Student: The target is trehalose 6-phosphate phosphatase from Thermaceae.

Target sequence: MRVENPLFLLDYDGTLAPIAPRPEEAFPHPEALEVLRALMARYPLYVITGRRVADLARLLPLPGLRVVGGHGLEEGQVGGESRLLFPVDLGPLRRVLPSCPGVWLEDKGFALAFHYRGAEDEPRARACLEGWLSAHEDLLRALGLEALRGKKVLEIKPKGASKGEAVLRLLPRHPGHTPVYIGDDATDESAFQALKGRGLTLKVGPGPTLAEGRLGDVEAVLAYLKSYL

Starting minibinder: QDDEFDDEARRLIRELRRLARQLAEETDDDAIRELIEEVYEALDELEDIFEDGLNEELFEAYARRVLDYFARARRR

This is the structural model for those sequences.
């Protein structure tokens, strides 16, 4: 299924790169850099990711590549500057961090991610984090924050930040283009919903989806993208 | 988002987490414990779909995935 004048909106993890055990090891498909470079010369293209722009740039060192990071909280270019789109005050939260054995903090600036993968007792670590979350529910609400539950991670981020909100913000910048969104997991479903009846949406891999179509895996994503060259 | 649907969805998530804990307490089998981890991951995705306020049809589809993992774990 093809569109004539695409605006490409591409997830990274599980879409342009196989899922890796460690975030820094999620190297792109071998053809991704060349294919993306060729597509960028012809069409508007963004990577839409939960990663920081700086973190994505280390994995996809393709200068000029436009990136929306943090599920919509950050926007920038590889090799250029990035900016935070939502003012975020995490200071009060940094003063009440959980003391949960085996949990380590990834401070993204715009979000706090509490990782419990590899804790000696992961269920106990998770329960500790949920207790902490419950105890600070009012603070999170007052700061406009919410929890996102990932794989062995609890992340506190601003409410309203979603891939769906991000793509809707991008559409007016590219009049006359039809959005093509490709993504693999639950965080991409908000983009599929936002683009319903407005473009082409493609889910990578199995599982329930609001997307209009499906691609089998990362290899199929690259084949699909190459068909535009 | 419908208030009645929200209340029912919250109750379902709580009950599924309770059942997952119960199953984990009843087993020593490593294969079953791996399936229970899949259940927890699926429940986390279900809760995120719910918190994002996405549609009921998607919620029900994610809930069915959780139940499928449960069924596989109980057969062992």
């Amino acid at each position: 299924m093809r569109v004539e004048n695409p605006l490409f909106l591409l997830d990274y993890d599980g879409t342009l790169a196989p899922i890796a055990p460690r975030p820094e090891e999620a190297f792109p498909h071998p053809e991704a850099l060349e294919v993306l470079r060729a597509l960028m010369a012809r069409y508007p293209l963004y990577v839409i990711t939960g990663r920081r722009v700086a973190d994505l740039a280390r994995l996809l060192p393709l200068p000029g590549l436009r990136v929306v990071g943090g599920h919509g909280l950050e926007e920038g270019q590889v090799g250029g500057e990035s900016r935070l789109l939502f003012p975020v005050d995490l200071g009060p939260l940094r003063r009440v961090l959980p003391s949960c054995p085996g949990v380590w903090l990834e401070d993204k600036g715009f979000a706090l991610a509490f990782h419990y993968r590899g804790a000696e007792d992961e269920p106990r670590a998770r329960a500790c984090l949920e207790g902490w979350l419950s105890a600070h529910e009012d603070l999170l609400r007052a700061l406009g924050l919410e929890a996102l539950r990932g794989k062995k991670v609890l992340e506190i981020k601003p409410k309203g930040a979603s891939k769906g909100e991000a793509v809707l913000r991008l559409l007016p910048r590219h009049p006359g283009h039809t959005p093509v969104y490709i993504g693999d997991d639950a965080t991409d479903e908000s983009a599929f919903q936002a683009l319903k009846g407005r473009g082409l949406t493609l889910k990578v891999g199995p599982g329930p989806t609001l997307a209009e179509g499906r691609l089998g895996d990362v290899e199929a994503v690259l084949a699909y993208l190459k068909s535009y060259l | 988002q419908d208030d009645e649907f929200d209340d029912e969805a919250r109750r379902l998530i709580r009950e599924l987490r309770r059942l997952a804990r119960q199953l984990a307490e009843e087993t020593d089998d490593d294969a079953i414990r791996e399936l229970i981890e899949e259940v927890y991951e699926a429940l986390d995705e279900l809760e995120d779909i719910f918190e994002d306020g996405l549609n009921e049809e998607l919620f029900e589809a994610y809930a069915r995935r959780v139940l499928d993992y449960f069924a596989r774990a109980r057969r062992r």

Tutor: All the structures and binding effects here come from computation, and none has been measured.

Student: The first candidate combines L58N and Y62F in the binder's third helix. What do the original residues touch?

Tutor: L58 lies against the target's E189, P208, T209 and L210, and Y62 against its A186 and P208. The candidate is a poorer predicted binder than the starting design, which remains the baseline. It cannot be placed reliably on the target. A polar asparagine may suit leucine's largely nonpolar surroundings badly, but neither edit can be blamed separately.

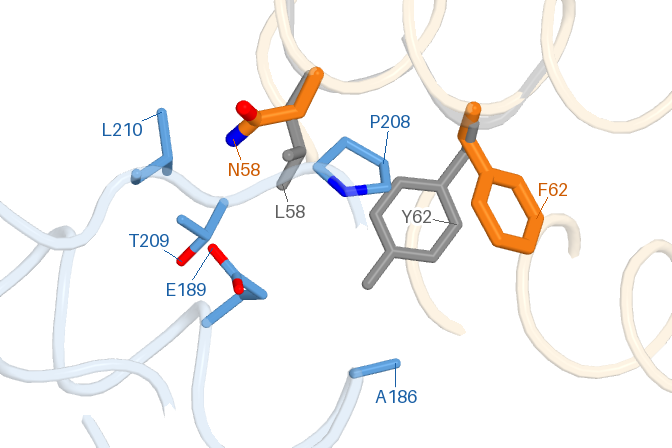
L58N and Y62F laid onto the earlier pose near target A186, E189, P208, T209 and L210, with old side chains gray, new ones orange and target residues blue. Dashes in these pictures mark polar contacts in a single prediction; the description keeps to bonds found in a majority of the models.

Student: What about D52L, in the second helix?

Tutor: D52 sits near the target's E146, putting like charges together. With leucine, the design is predicted to bind far better and becomes the baseline. L52 nestles against target L148, A186 and T187. Binder N55 also picks up target L210, while binder E45 loses A186. The likely benefit is twofold: a repulsion disappears, and a hydrophobic side chain covers a mostly nonpolar patch.

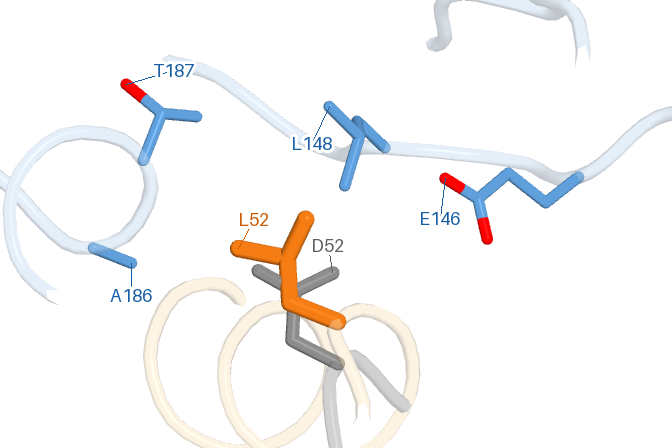
D52L with target E146, L148, A186 and T187.

Student: How does Y62H fare?

Tutor: In this baseline, Y62 rests on the target's P208 and hydrogen-bonds to its backbone. The edit is predicted to be harmless, without a gain, so it is not adopted. Histidine makes the same contacts, which suggests that either polar ring can do the job.

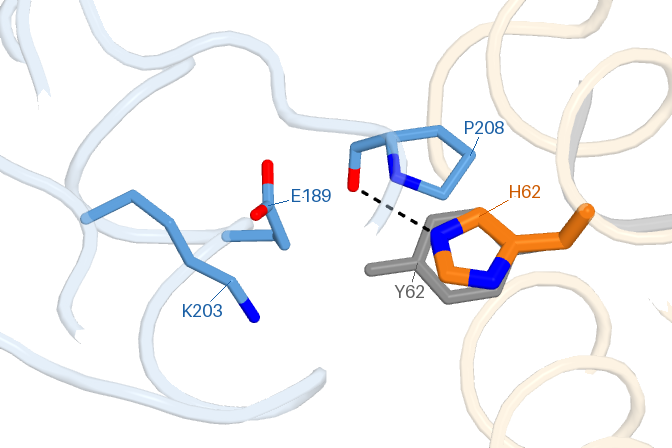
Y62H with target E189, K203 and P208.

Student: And L54R, in the loop between the second and third helices?

Tutor: L54 leans on the target's E189 and S190. Arginine is expected to hurt badly, and we keep leucine. No dependable binding arrangement emerges. A positive charge beside a glutamate might look attractive, but this spot may need a compact nonpolar side chain more than a long charged one.

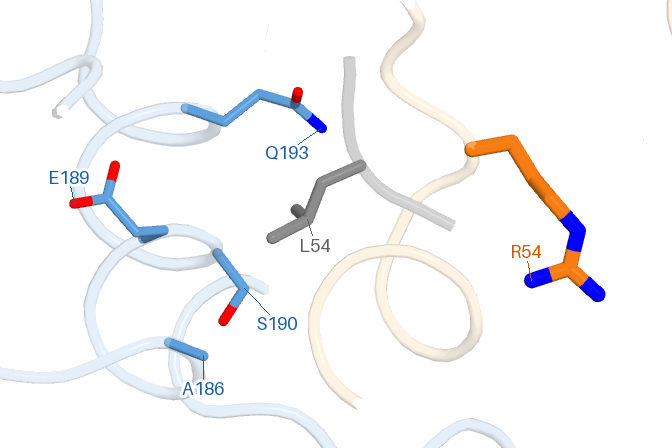
L54R laid onto the earlier pose near target A186, E189, S190 and Q193.

Student: What happens with Y40L, in the second helix?

Tutor: Y40 has no consistent contact with the target in this baseline. The candidate is inferior by the score and is set aside. Leucine makes no lasting contact either, so the contacts do not explain the drop.

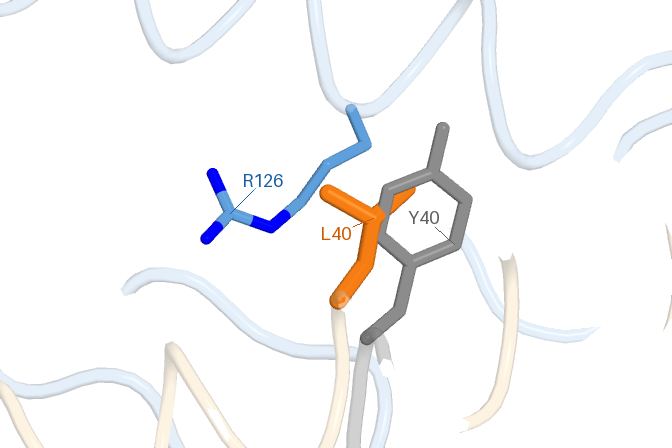
Y40L with target R126.

Student: Suppose D48N, in the second helix, is paired with Y62H.

Tutor: D48 touches the target's L148 and R149 and hydrogen-bonds to the R149 backbone, while Y62 holds target P208. The pair is predicted to be helpful, and both edits enter the baseline. N48 and H62 retain those contacts, and binder E45 gains a hydrogen bond to the backbone of target A186. Since Y62H alone made no real difference, D48N probably drives the gain. An amide can keep the backbone bond without the cost of partly burying a charge.

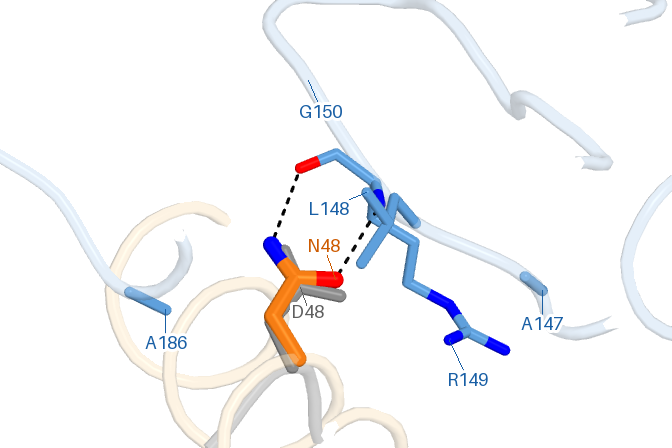
D48N with target A147, L148, R149, G150 and A186.

Student: What does L54F do in the loop?

Tutor: L54 still rests against target E189 and S190. Phenylalanine makes a much poorer predicted binder, so the baseline stands. The ring keeps those neighbors and reaches target Q193, but binder L52 loses target L148, and binder N55 loses both its backbone hydrogen bond to target Q193 and its contact with L210. The extra bulk seems to unsettle the residues on either side.

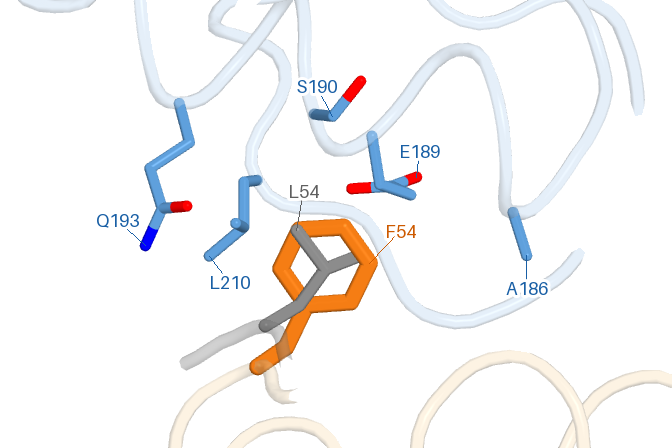
L54F with target A186, E189, S190, Q193 and L210.

Student: How about L52A?

Tutor: L52 covers target L148, A186 and T187. The alanine version is predicted to bind far worse and is dropped. A52 has no stable hold on the target, and binder Y40 loses a contact it has in this baseline with target R126. Alanine is uncharged too, so leucine's value probably comes from filling the patch as well as avoiding repulsion.

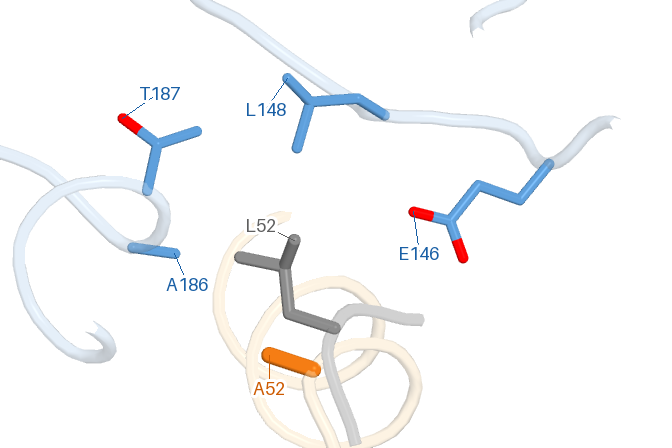
L52A with target E146, L148, A186 and T187.

Student: And A61G, in the third helix?

Tutor: The methyl group of A61 meets the target's P208. Removing it is predicted to be very harmful, so alanine stays. Glycine only grazes P208, and binder I49 loses target A186. A small, close contact may count for a lot here, and glycine also tends to destabilize helices.

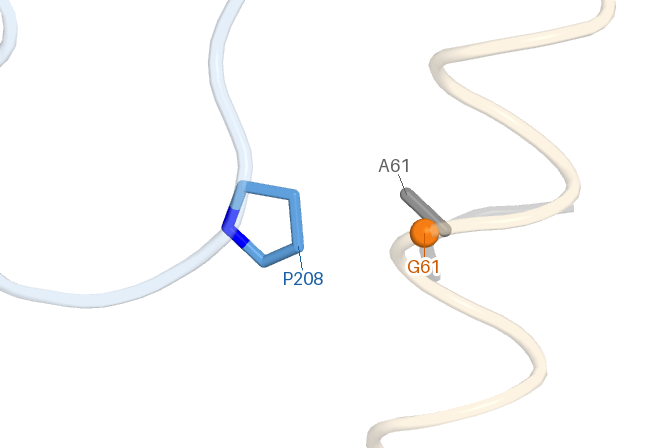
A61G with target P208.

Student: What comes of L52R?

Tutor: It replaces the leucine lying on target L148, A186 and T187, near the acidic E146. This candidate is far inferior by the score, and L52 remains. The prediction settles on no trustworthy pose. Considering aspartate, alanine and arginine together, the site appears to want a sizeable hydrophobic group over either charge.

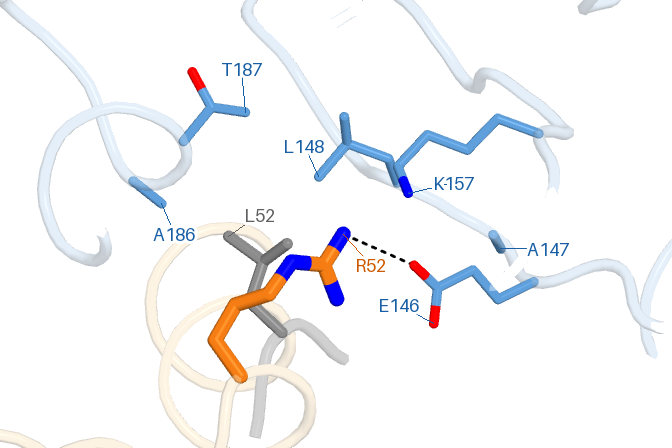
L52R with target E146, A147, L148, K157, A186 and T187.

Student: Where does E47A, in the second helix, lead?

Tutor: E47 lies along target R149 and forms a salt bridge with it, though it is also near the like-charged target E130. Alanine is expected to hurt and is not kept. A47 still touches R149, but the bridge is gone. Binder D44 also loses its bridge to target R126, and binder E45 and I49 lose a hydrogen bond and a packing contact, respectively, with target A186. The binder's first helix gains bridges from D7 to target R141 and from R14 to target E137, plus a contact from R17 to target R149. This suggests a shifted binder whose new contacts fail to compensate.

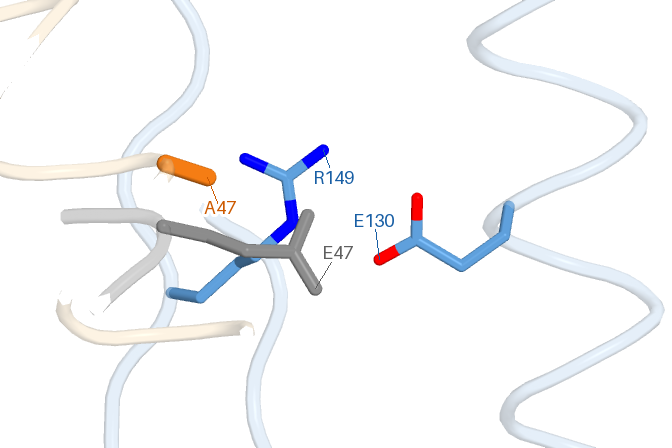
E47A with target E130 and R149.

Student: What about E45D, in the same helix?

Tutor: E45 contacts target D185 and A186 and hydrogen-bonds to the A186 backbone. The two designs are about level by the score, so glutamate stays. The shorter aspartate scarcely reaches A186, and binder L52 loses that residue too. Apparently, not every contact in a model is essential.

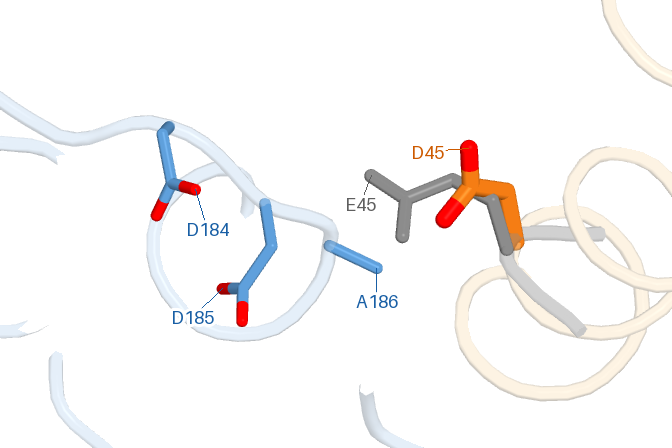
E45D with target D184, D185 and A186.

Student: How does N55P fare in the loop?

Tutor: N55 touches target L210, and its backbone hydrogen-bonds to target Q193. Proline gives a better predicted binder, which becomes the baseline. The hydrogen bond disappears, but the ring sits against both Q193 and L210. Nonpolar packing and a stiffer loop may together outweigh the lost bond.

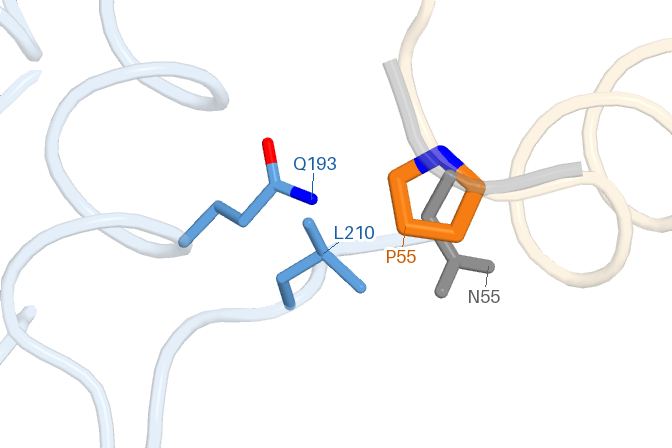
N55P with target Q193 and L210.

Student: And L54Y, right beside it?

Tutor: L54 now touches target E189, S190 and Q193. With tyrosine the design is predicted to bind worse, so leucine remains. Y54 keeps E189 and S190 and hydrogen-bonds to the backbone of target A186 and S190. However, binder E45 loses target D185 and its bond to A186, binder P55 loses target Q193, and binder R17 approaches the like-charged target R126. As with phenylalanine, a large ring seems to gain contacts at its neighbors' expense.

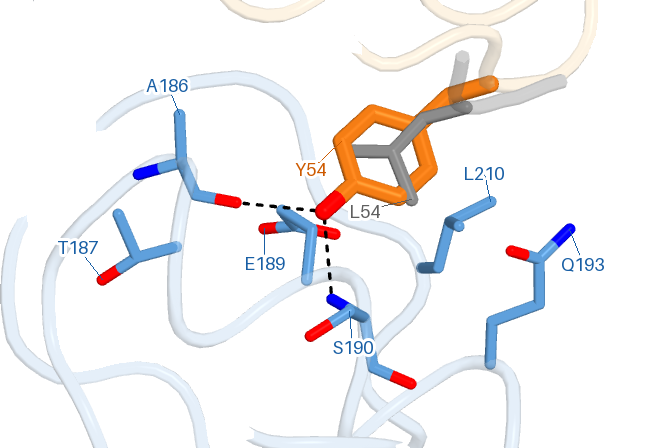
L54Y with target A186, T187, E189, S190, Q193 and L210.

Student: What does Y40F do?

Tutor: In the present baseline, Y40 rests against target R126. The edit is expected neither to help nor to hurt, and tyrosine stays. F40 has no persistent target contact, and binder R17 moves near R126. The hydroxyl seems dispensable. Given the earlier leucine result, an aromatic ring may be useful, though the contacts do not show why.

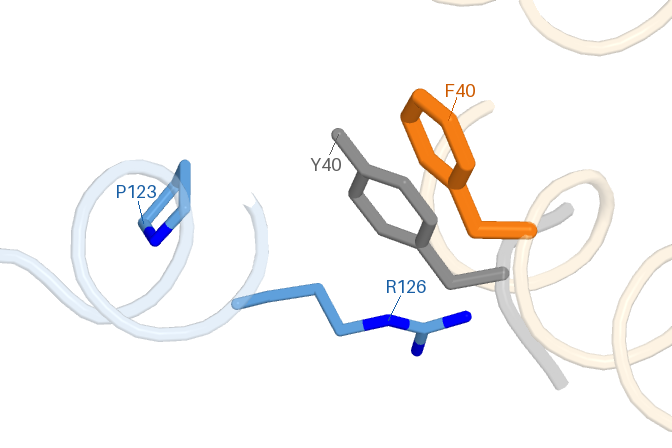
Y40F with target P123 and R126.

Student: What about R72K, late in the third helix?

Tutor: R72 does not regularly touch the target. Predicted binding is essentially unchanged, and so is the baseline. Lysine also stays clear of the target and preserves the charge, so there is probably little for the interface to notice.

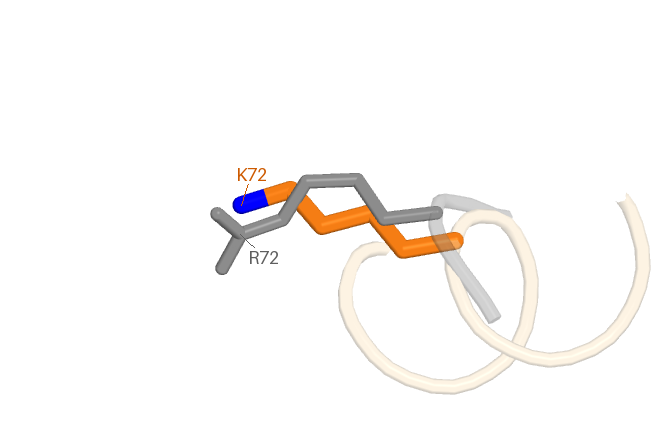
R72K, with no target residue close enough to be drawn.

Student: And A24N, in the first helix?

Tutor: A24 has no stable partner on the target. The candidate is predicted to bind about as well as the baseline and is not adopted. N24 reaches target P123, while binder D44 comes near the like-charged target E130. These changes may be minor or may offset each other.

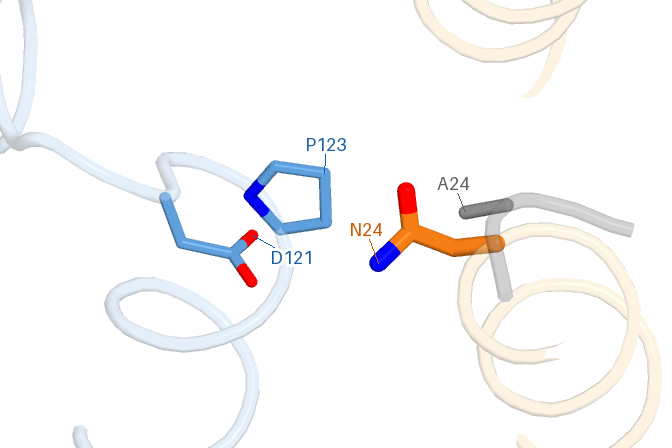
A24N with target D121 and P123.

Student: How does E41D, in the second helix, turn out?

Tutor: E41 forms a salt bridge with the target's K151. Shortening it is predicted to be harmless but no help, so glutamate stays. D41 no longer holds K151, suggesting that this bridge contributes little, as is common for charge pairs exposed to water.

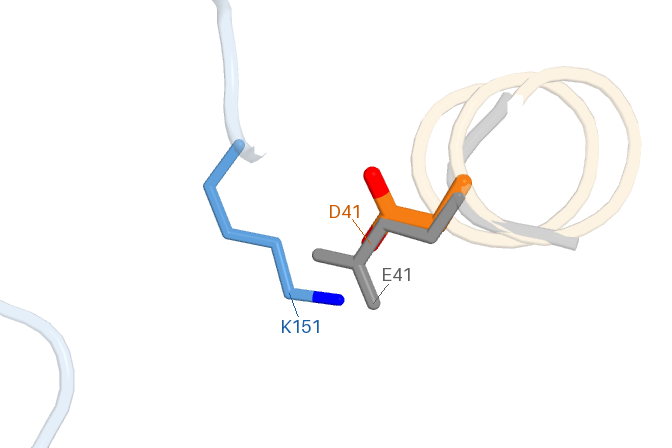
E41D with target K151.

Student: Which design comes out best overall?

Tutor: The one carrying D48N, D52L, N55P and Y62H. It is a far better predicted binder than the start, with a confidently modelled interface.

Final sequence: QDDEFDDEARRLIRELRRLARQLAEETDDDAIRELIEEVYEALDELENIFELGLPEELFEAHARRVLDYFARARRR

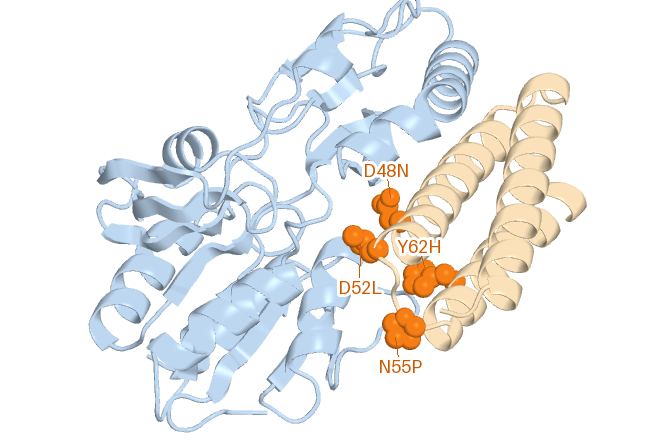
The final complex, with the target pale blue, the binder pale orange and the side chains that differ from the start as orange spheres.

Student: So what does this target want from a binder?

Tutor: The predictions favor a closely fitted, mostly nonpolar contact surface. Binder position 52 wants a hydrophobic side chain of leucine's size against target L148, A186 and T187. In the loop, they favor leucine at 54 against target E189, S190 and Q193, and proline at 55 against target Q193 and L210. Around target P208, they favor alanine at binder position 61 and accept tyrosine or histidine at 62. Binder L58 probably helps there too, though it is only changed as part of a pair.

Along target R149, the preference is for an acid at binder position 47 and, apparently, a neutral amide at 48 to bond with the backbone. An aromatic residue suits binder position 40, while 24, 41, 45 and 72 tolerate the edits tried.

The predictions argue against a charged or tiny residue at binder position 52, arginine or large rings at 54, glycine at 61, leucine at 40, and giving up the salt bridge at 47.